Design review of an antibody Fv against a bacterial HicB-like antitoxin

This site on a bacterial HicB-like antitoxin domain-containing protein posed a mixed chemical problem. An antibody had to cover acidic side chains, exposed backbone and a partly hydrophobic helix, compensating each polar group for the water it displaced. All structures and binding effects described here were predicted by computation, and none was measured.

Target sequence: MVKKLEKKVYQYTAVFEESSKNGGFTAIIPALPGCISEGDSFEEAVANIQEAASLYLETMKNTKPEDQSVIVAPVKVRV

Starting Fv: VH: EVTLKESGPALVKPTQTLTLTCTFSGFSLATTPVDVGWIRQPPGKALEWLANIYASDRKLYNPSLKNRLTISKDTSKNQVVLTMTNMDPVDTATYYCARLLSVYFLVWGQGTMVTVSS VL: DIQMTQSPSSLSASVGDRVTITCLASEDNTGGLAWYQQKPGKAPKLLIYAATELLSGVPSRFSGSGSGTDYTLTISSLQPEDFATYYCQQYSGRTATFGGGTKVEIK

The predicted pose of the binder on its target:
């Protein structure tokens, strides 16, 4: 019987913006300041921000709250 | 504790290919994911980014230099390797490798000076 | 192409002075701005990331502010060991770009 090594899975909200300059997407995680990545497609950007977040958390030993109260919503602004 | 050390030739002739290595201590590339970048600084001038290699083996290059740069990992030697072709006297600089935090250069090596002259 | 305009290029100040260094990015970026300190003959050292986040072990007299295109590094009370050149760095469009540097000299 093979024992499964337990890894904790954390959930974070990533925000994606389509890049007009290079194509593809830029991704950030607001709960992890400075955690940024990108990809040539949405799927690639998702994979890359997951990798970036994993290394961010390993490198920055500060404990951050899990991303449980983040709300993303459109707002109208008069200018 | 992760440290990085650059190594390579101190003197290169114009047109030659420069090969630089960044050797890690305190981690194994075979077992521990790490993101690495290369930056150079000509004497008395600003820093210039060259290339990044990510733990996934994804690579990014400075667009103005990408035709001259190749970055790779050699996990058996615990190294990241940067190759720059067609060296010119304007490429005289101190070359640094650094561990990335996402897009920032968190831990820097001491740097290695490369002079390009006839 | 992203450009970083850093000002001033050099300054002189007395111990205890408040020092302000400015970086202007040619385009908006999403929290990618960093500040580095480099002493003569040494590698750069990261001080601040994500515009405002002070790296552990960096003295609290250093602070970063700004967003969008305008960013500022402030040293609230200059110390003799703060003699160095300071660089900002942006990341946008798969490219890292450094400012031209600000040399801080102590009177």
């Amino acid at each position: 019987m093979v024992k499964k090594l337990e890894k904790k899975v954390y959930q974070y909200t990533a925000v994606f913006e389509e890049s007009s300059k290079n194509g593809g997407f830029t991704a950030i995680i607001p709960a992890l300041p400075g955690c940024i990545s990108e990809g040539d497609s949405f799927e690639e950007a998702v994979a890359n921000i997951q990798e970036a977040a994993s290394l961010y958390l390993e490198t920055m030993k500060n404990t951050k709250p899990e991303d449980q109260s983040v709300i993303v919503a459109p707002v109208k602004v008069r200018v | 504790e992760v440290t990085l050390k650059e190594s390579g030739p101190a003197l290169v002739k114009p047109t030659q290919t420069l090969t630089l290595t960044c050797t890690f201590s305190g981690f194994s590339l075979a077992t521990t994911p790490v993101d690495v970048g290369w930056i150079r600084q000509p004497p008395g001038k600003a820093l210039e980014w060259l290339a990044n290699i990510y733990a996934s083996d994804r690579k990014l290059y400075n667009p103005s230099l990408k035709n001259r740069l190749t970055i790779s990992k050699d996990t058996s030697k615990n190294q990241v390797v940067l190759t720059m072709t067609n060296m010119d006297p304007v490429d005289t600089a101190t070359y640094y490798c650094a561990r990335l935090l996402s897009v920032y250069f968190l831990v820097w090596g001491q740097g290695t000076m490369v002079t390009v002259s006839s | 192409d992203i450009q970083m305009t850093q000002s001033p290029s050099s300054l002189s100040a007395s111990v205890g002075d408040r020092v302000t260094i400015t970086c202007l990015a040619s385009e908006d970026n999403t929290g990618g701005l960093a500040w580095y300190q480099q002493k003569p003959g040494k590698a750069p050292k990261l001080l601040i990331y994500a515009a405002t986040e002070l790296l552990s072990g960096v003295p609290s007299r250093f602070s970063g502010s700004g967003s969008g295109t305008d960013y500022t590094l402030t040293i609230s009370s200059l110390q003799p060991e703060d003699f160095a050149t300071y660089y900002c760095q942006q990341y946008s469009g798969r490219t890292a770009t450094f400012g031209g540097g600000t040399k801080v000299e102590i009177k």

Numbering is sequential along each chain and follows no antibody convention. Antibody residues are marked heavy-chain or light-chain, and unmarked residues belong to the target. Each variant was made from the running best, initially the starting Fv, and compared with it.

1. Light-chain Thr30→Arg sent predicted binding sharply downward. The CDR-L1 threonine had only grazed Glu17, Ile28 and Ile36. Although arginine could in principle pair with Glu17, the variant had no reliable modelled placement, so contacts could not explain the loss.

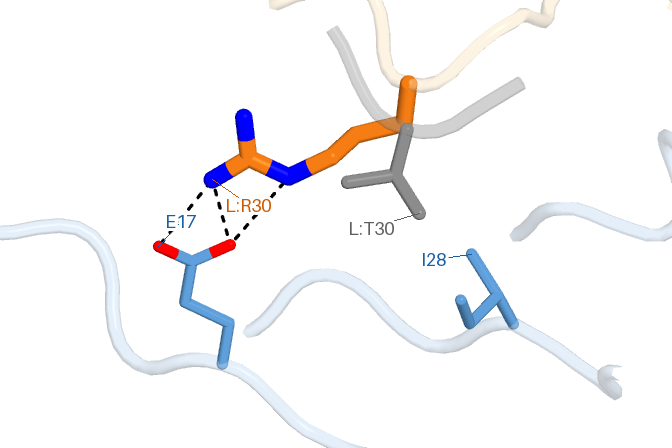
Light-chain Thr30→Arg near Glu17 and Ile28, with the old side chain gray, the new one orange and target residues blue. Dashes in these pictures mark polar contacts in a single prediction; the text follows the consensus of the predictions, so the two can differ.

2. Heavy-chain Tyr104→Phe was predicted to be favorable for binding and gave the new running best. Both CDR-H3 rings lay against Gly34, while heavy-chain Ala55 lost a backbone hydrogen bond to Glu51. Removing the hydroxyl may have spared the cost of burying an unpaired polar group.

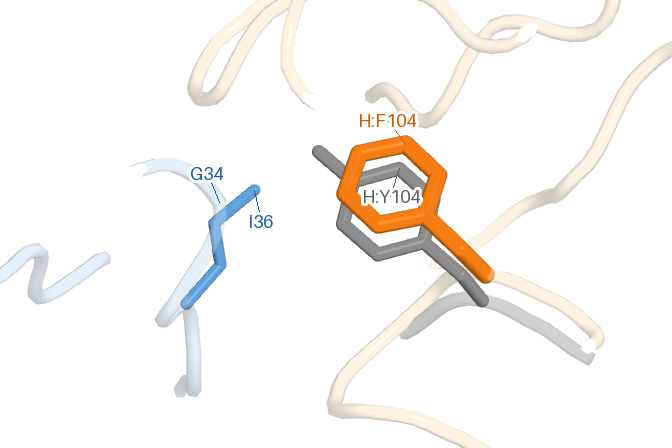
Heavy-chain Tyr104→Phe beside Gly34 and Ile36.

3. With heavy-chain Arg58→Leu, modelled binding held about steady, and the running best stood. The CDR-H2 arginine had hydrogen-bonded to Ser37, paired with Glu38 and touched Asn48, whereas leucine rested against Glu38, Asp40 and Glu44. Shifts elsewhere, including a new hydrogen bond from heavy-chain Ser56 to Glu44, may have offset the losses.

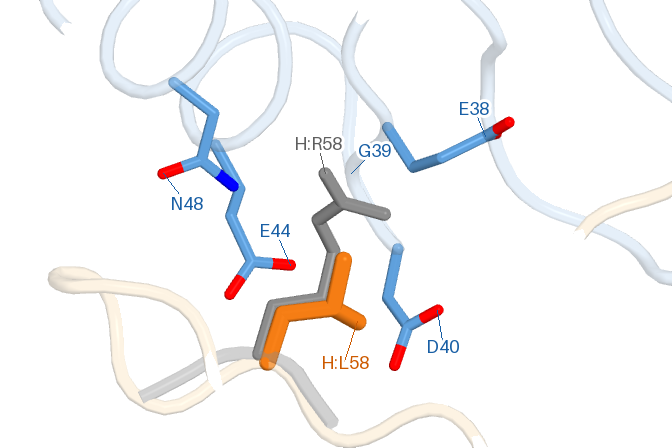
Heavy-chain Arg58→Leu near Glu38, Asp40, Glu44 and Asn48, with the old binder overlaid on the new pose.

4. Light-chain Leu33→Ile moved predicted binding in neither direction and was not kept. Neither residue made a consistent target contact from this CDR-L1 position.

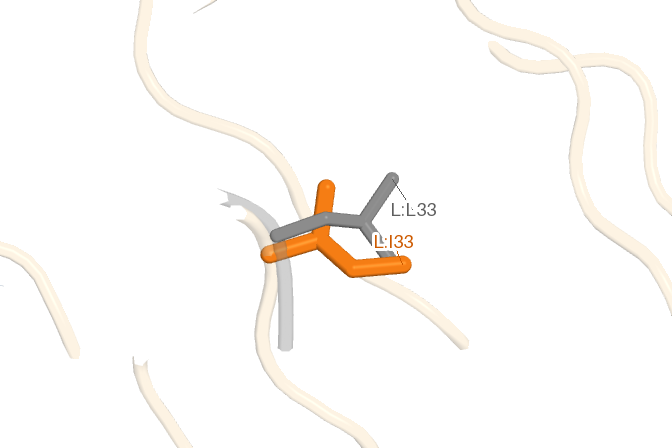
Light-chain Leu33→Ile, with no target residue near enough to draw.

5. Heavy-chain Pro33→Val was computed to be roughly neutral and was set aside. Valine barely reached Leu55, against which the CDR-H1 proline had rested, but heavy-chain Asp35 gained contact there, perhaps compensating.

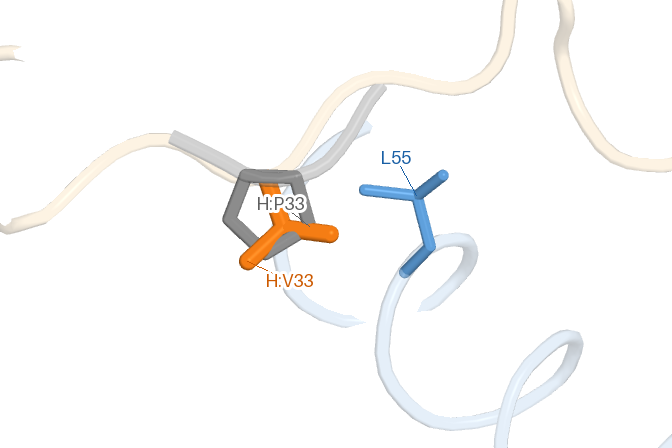
Heavy-chain Pro33→Val beside Leu55.

6. Introducing heavy-chain Leu60→Arg and Leu101→Val with light-chain Thr30→Arg and Gly93→Asp gave tighter predicted binding, and all four entered the running best. Heavy-chain Arg60 in CDR-H2 formed salt bridges with Glu38 and Asp40, where leucine had made no lasting contact. Heavy-chain Val101 in CDR-H3 kept Thr59 and Met60 on the helix but released Tyr56. Light-chain Arg30 traded packing against Ile28 for a salt bridge with Glu17, and light-chain Asp93, at a previously unengaged CDR-L3 position, touched Lys21 and hydrogen-bonded to Asn22. Glu38 also lost light-chain Tyr91 and gained a salt bridge with light-chain Arg94. Better charge matching plausibly helped, though no mutation could be credited individually. Light-chain Arg30 had fared badly alone, so its effect apparently depended on context.

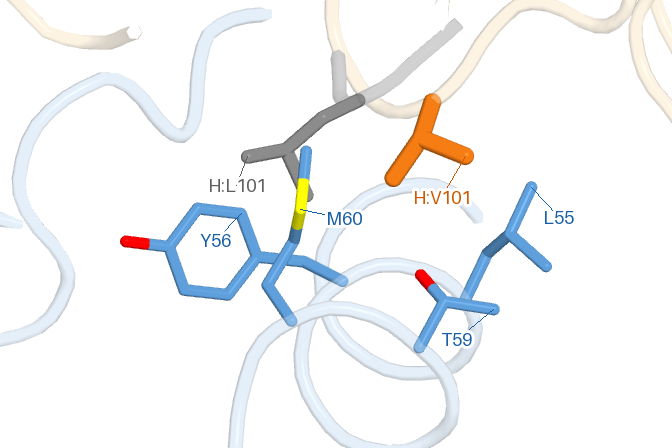
Heavy-chain Leu101→Val among Leu55, Tyr56, Thr59 and Met60.

7. Heavy-chain Asp35→Lys, Arg60→His and Val101→Thr with light-chain Ala50→Leu drove predicted binding far down. Replacing heavy-chain Asp35 removed a like charge near Glu51, but the other mutations altered residues that had engaged Glu38 and Asp40, the helix, and Pro33. No dependable pose emerged to show what mattered.

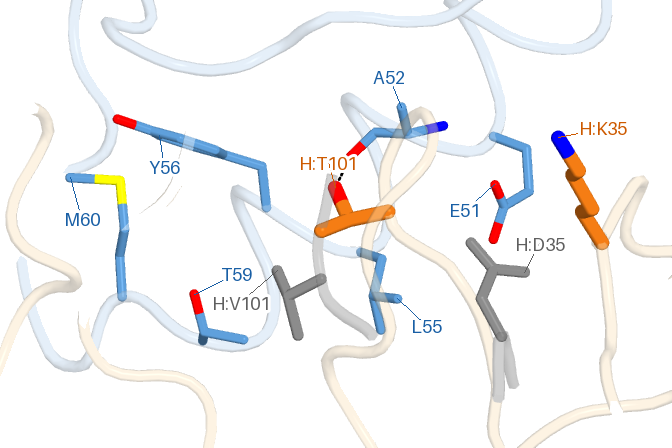
Heavy-chain Val101→Thr and Asp35→Lys near Glu51, Leu55, Thr59 and Met60.

8. Heavy-chain Arg58→Ser with light-chain Arg30→Leu, Asp93→Gln and Arg94→Tyr was strongly unfavorable for modelled binding. The serine hydrogen-bonded to Glu44, the leucine met Ile28, and the tyrosine contacted Glu38, which the glutamine only brushed. These neutral residues probably could not replace the arginines' salt bridges to Glu17, Glu38 and Asp40.

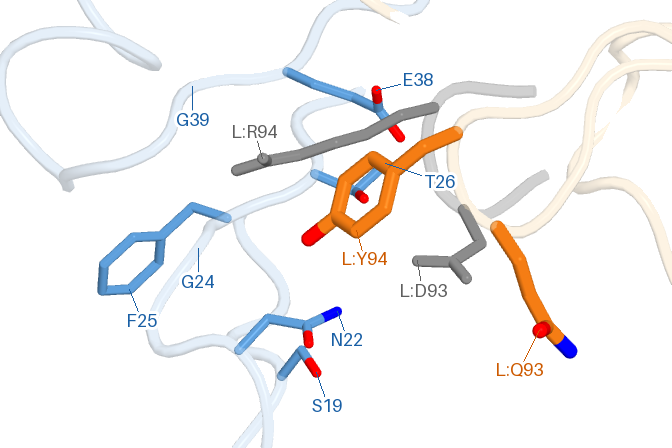
Light-chain Arg94→Tyr and Asp93→Gln near Asn22, Glu38 and Gly39.

9. With heavy-chain Ser102→Thr and Phe104→Val plus light-chain Gly32→Glu and Arg94→Leu, expected binding became much looser, and the complex could not be placed reliably. Heavy-chain Ser102 had hydrogen-bonded to the backbone of Gly34 and Ile36, while light-chain Arg94 had linked Asn22, Glu38, Gly39 and Asp40. Disturbing either network, removing the ring from Gly34 or adding an acid near Ile36 could each have contributed.

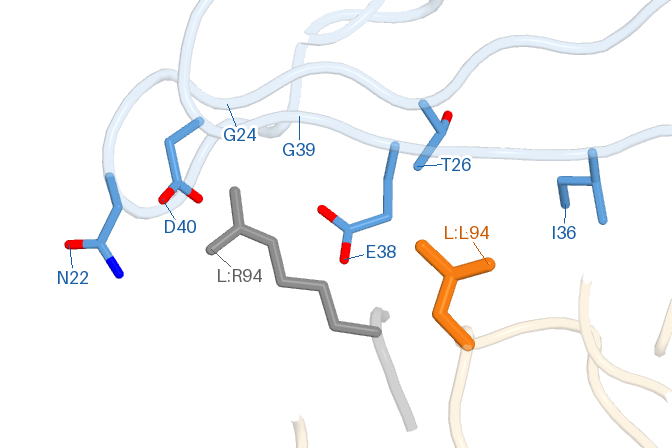
Light-chain Arg94→Leu near Asn22, Glu38, Gly39 and Asp40.

10. Heavy-chain Arg60→Lys shifted predicted binding downward. Lysine kept the salt bridge to Glu38 but lost that to Asp40, and light-chain Arg94 stopped pairing with Glu38. Since the charge was unchanged, arginine's broad guanidinium group seemed better suited to spanning both carboxylates.

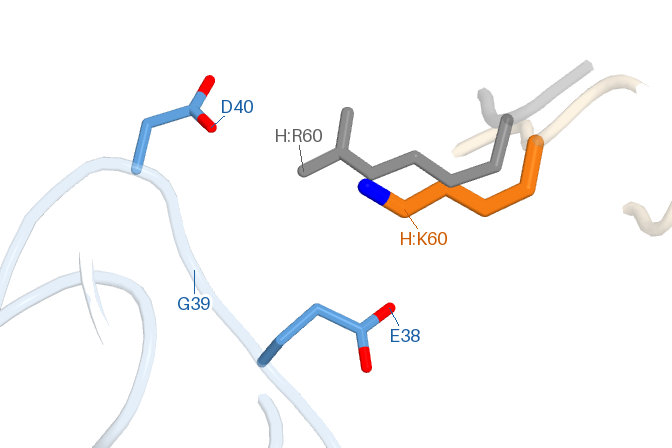
Heavy-chain Arg60→Lys beside Glu38, Gly39 and Asp40.

11. Heavy-chain Phe104→Trp with light-chain Leu55→Phe, Tyr91→Ala and Arg94→Gly was predicted to be highly unfavorable. Tryptophan added a hydrogen bond to the Gly34 backbone, and the new phenylalanine settled against Met60. However, alanine scarcely reached Ile36, and glycine gave up the polar network around Glu38 and Asp40. Those losses probably outweighed the gains.

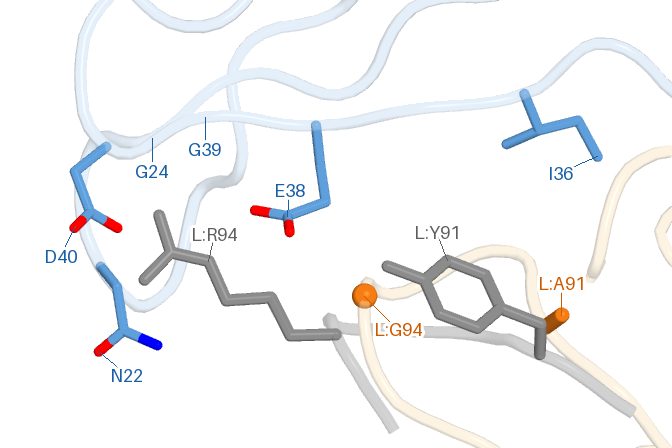
Light-chain Arg94→Gly and Tyr91→Ala near Asn22, Ile36, Glu38 and Asp40.

12. Introducing heavy-chain Phe104→Met loosened computed binding. The side chain left Gly34 for Met60, while light-chain Tyr91 exchanged its Ile36 contact for a hydrogen bond to Glu38. Glycine leaves its backbone accessible, and a flat ring may have covered it better than a flexible chain.

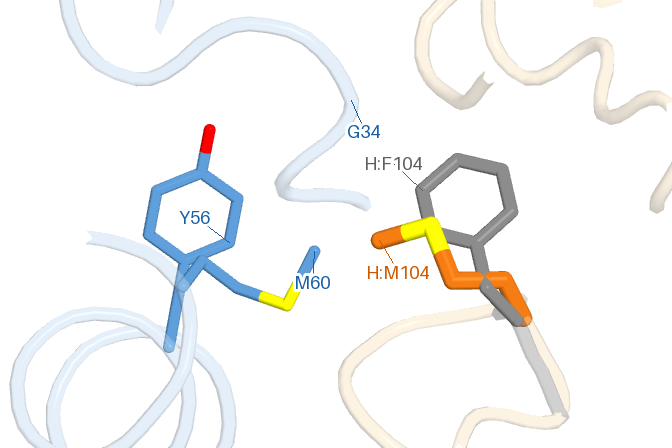
Heavy-chain Phe104→Met near Gly34, Tyr56 and Met60.

13. Heavy-chain Val101→His took predicted binding steeply downward. Histidine packed against Leu55 and Tyr56 and hydrogen-bonded to their backbone, but abandoned Thr59 and Met60. Light-chain Tyr49 lost Met60 too. A polar ring apparently suited this helical surface less well than valine or the earlier leucine.

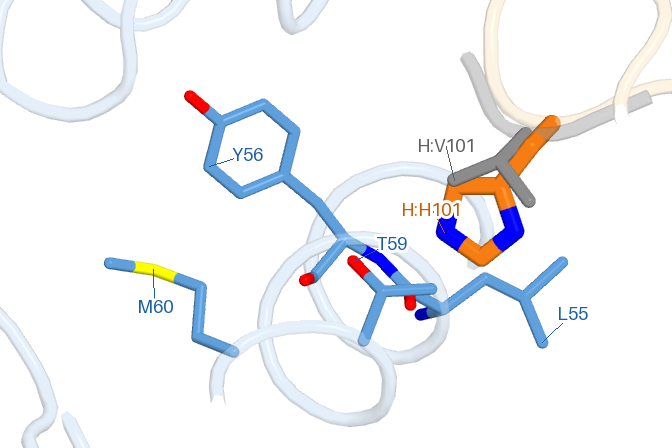
Heavy-chain Val101→His among Leu55, Tyr56, Thr59 and Met60.

14. Heavy-chain Ser56→Gly with light-chain Ala50→Tyr, Tyr91→Arg and Arg94→Lys was very unfavorable for predicted binding. The serine had only skimmed Asn48, whereas the light-chain residues had engaged Pro33, Ile36 and the acidic patch. Without a trustworthy pose, the cause remained unresolved.

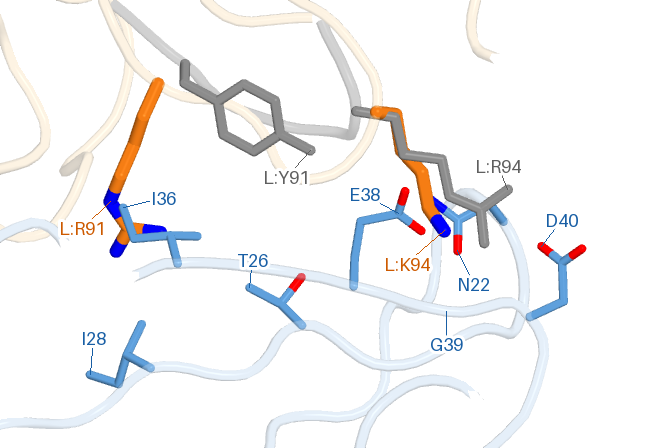
Light-chain Arg94→Lys and Tyr91→Arg near Ile36, Glu38 and Asp40, with the variant overlaid on the earlier pose.

15. With light-chain Ala50→Leu alone, modelled binding was far looser, and no convincing placement was found. The CDR-L2 alanine had sat against Pro33, so a larger side chain may simply not have fitted. Crowding there could also have affected variants 7 and 14.

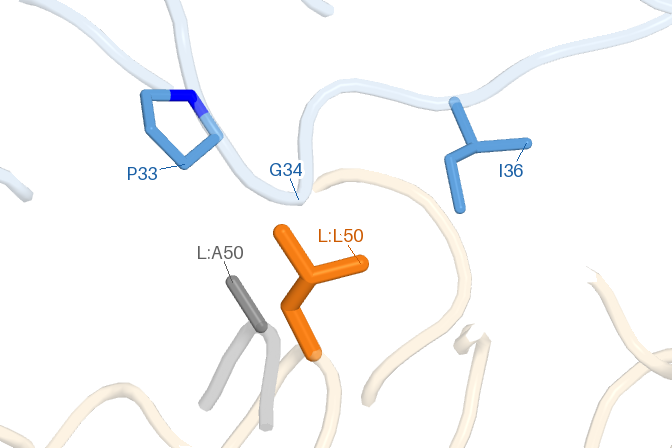
Light-chain Ala50→Leu beside Pro33, Gly34 and Ile36.

16. Heavy-chain Asp35→Asn, Arg99→Tyr and Val101→Leu with light-chain Arg94→His pushed predicted binding far down. Asparagine removed the like charge near Glu51, tyrosine hydrogen-bonded to Thr59, and leucine covered more of the helix. Histidine still contacted Asn22 and Glu38 but formed no salt bridges, a loss that the added helix contacts may have been unable to repay.

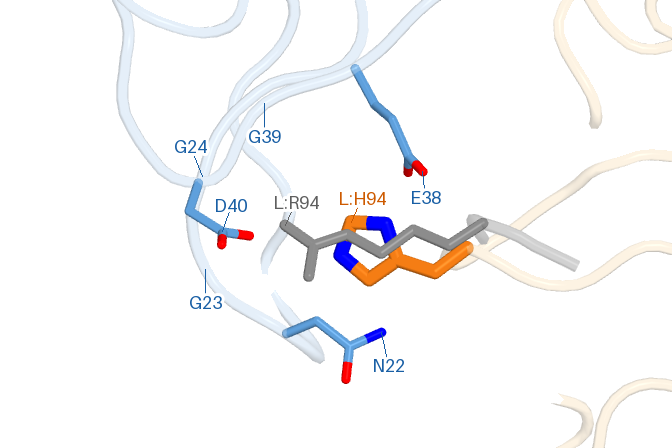
Light-chain Arg94→His near Asn22, Glu38, Gly39 and Asp40.

17. Heavy-chain Asp35→Arg and Phe104→Gln with light-chain Ala50→Asp and Tyr91→Arg were together computed to be strongly unfavorable. Heavy-chain Arg35 paired with Glu51, light-chain Arg91 stayed against Ile36, and both the glutamine and the aspartate hydrogen-bonded to the Gly34 backbone. Elsewhere, heavy-chain Arg58 lost Ser37 and Asn48. Burying polar groups where nonpolar ones had sat may have cost more than the new bonds returned.

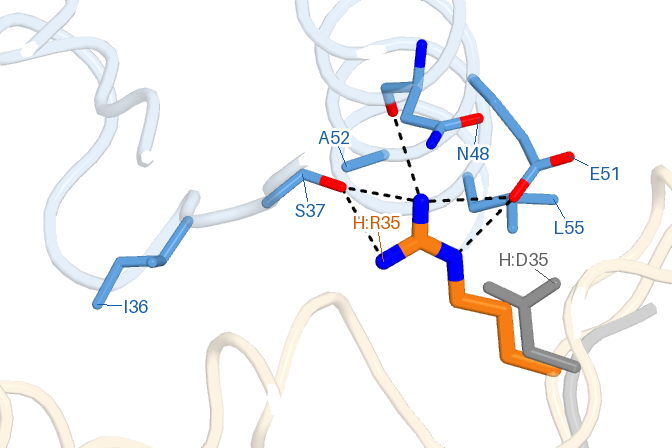
Heavy-chain Asp35→Arg near Ser37, Asn48, Glu51 and Leu55.

18. Introducing light-chain Glu27→Trp left predicted binding about steady, and it was not kept. The CDR-L1 glutamate had paired with Lys21, while tryptophan found no consistent partner, suggesting that this salt bridge contributed little.

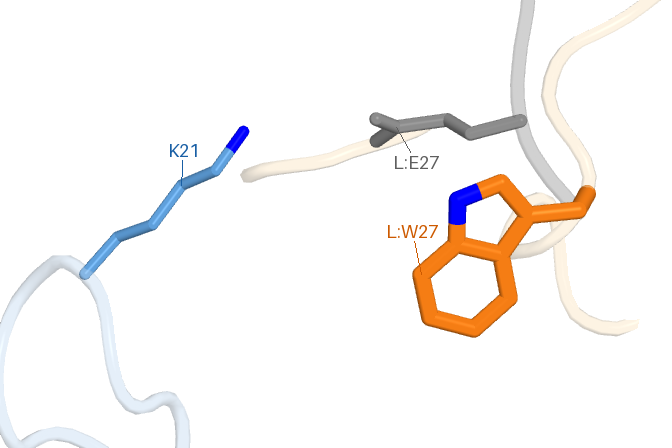
Light-chain Glu27→Trp near Lys21.

The best design overall was variant 6, carrying heavy-chain Leu60→Arg, Leu101→Val and Tyr104→Phe with light-chain Thr30→Arg and Gly93→Asp. Its predicted binding was far better than that of the starting Fv, although confidence in the modelled interface was only moderate.

Final Fv: VH: EVTLKESGPALVKPTQTLTLTCTFSGFSLATTPVDVGWIRQPPGKALEWLANIYASDRKRYNPSLKNRLTISKDTSKNQVVLTMTNMDPVDTATYYCARLVSVFFLVWGQGTMVTVSS VL: DIQMTQSPSSLSASVGDRVTITCLASEDNRGGLAWYQQKPGKAPKLLIYAATELLSGVPSRFSGSGSGTDYTLTISSLQPEDFATYYCQQYSDRTATFGGGTKVEIK

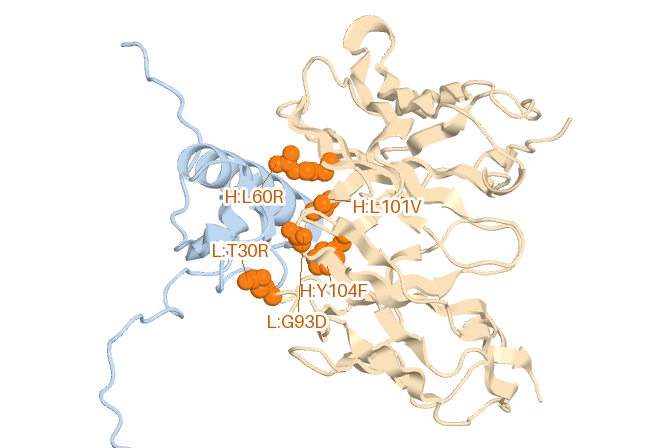
The final complex, with the target pale blue, the binder pale orange and side chains that differ from the start as orange spheres.

The predictions favored arginine facing Glu38 and Asp40. Heavy-chain Arg60 outperformed lysine directly, and every variant replacing light-chain Arg94 fared much worse, though always with other mutations present. Light-chain Arg30 opposite Glu17 and light-chain Asp93 beside Asn22 were supported only in combination.

From Pro33 to Ile36 and along the helix, the predictions favored a close, mostly nonpolar fit: small light-chain Ala50 against Pro33, aromatic heavy-chain Phe104 over Gly34, and aliphatic heavy-chain Val101 against Thr59 and Met60. Heavy-chain Ser102 supplied hydrogen bonds to the target backbone and light-chain Tyr91 covered Ile36, but neither was tested alone. The changes to avoid were added bulk at light-chain position 50, a polar ring at heavy-chain position 101, loss of the ring at heavy-chain position 104, and trading the salt bridges to Asp40 for extra contacts elsewhere.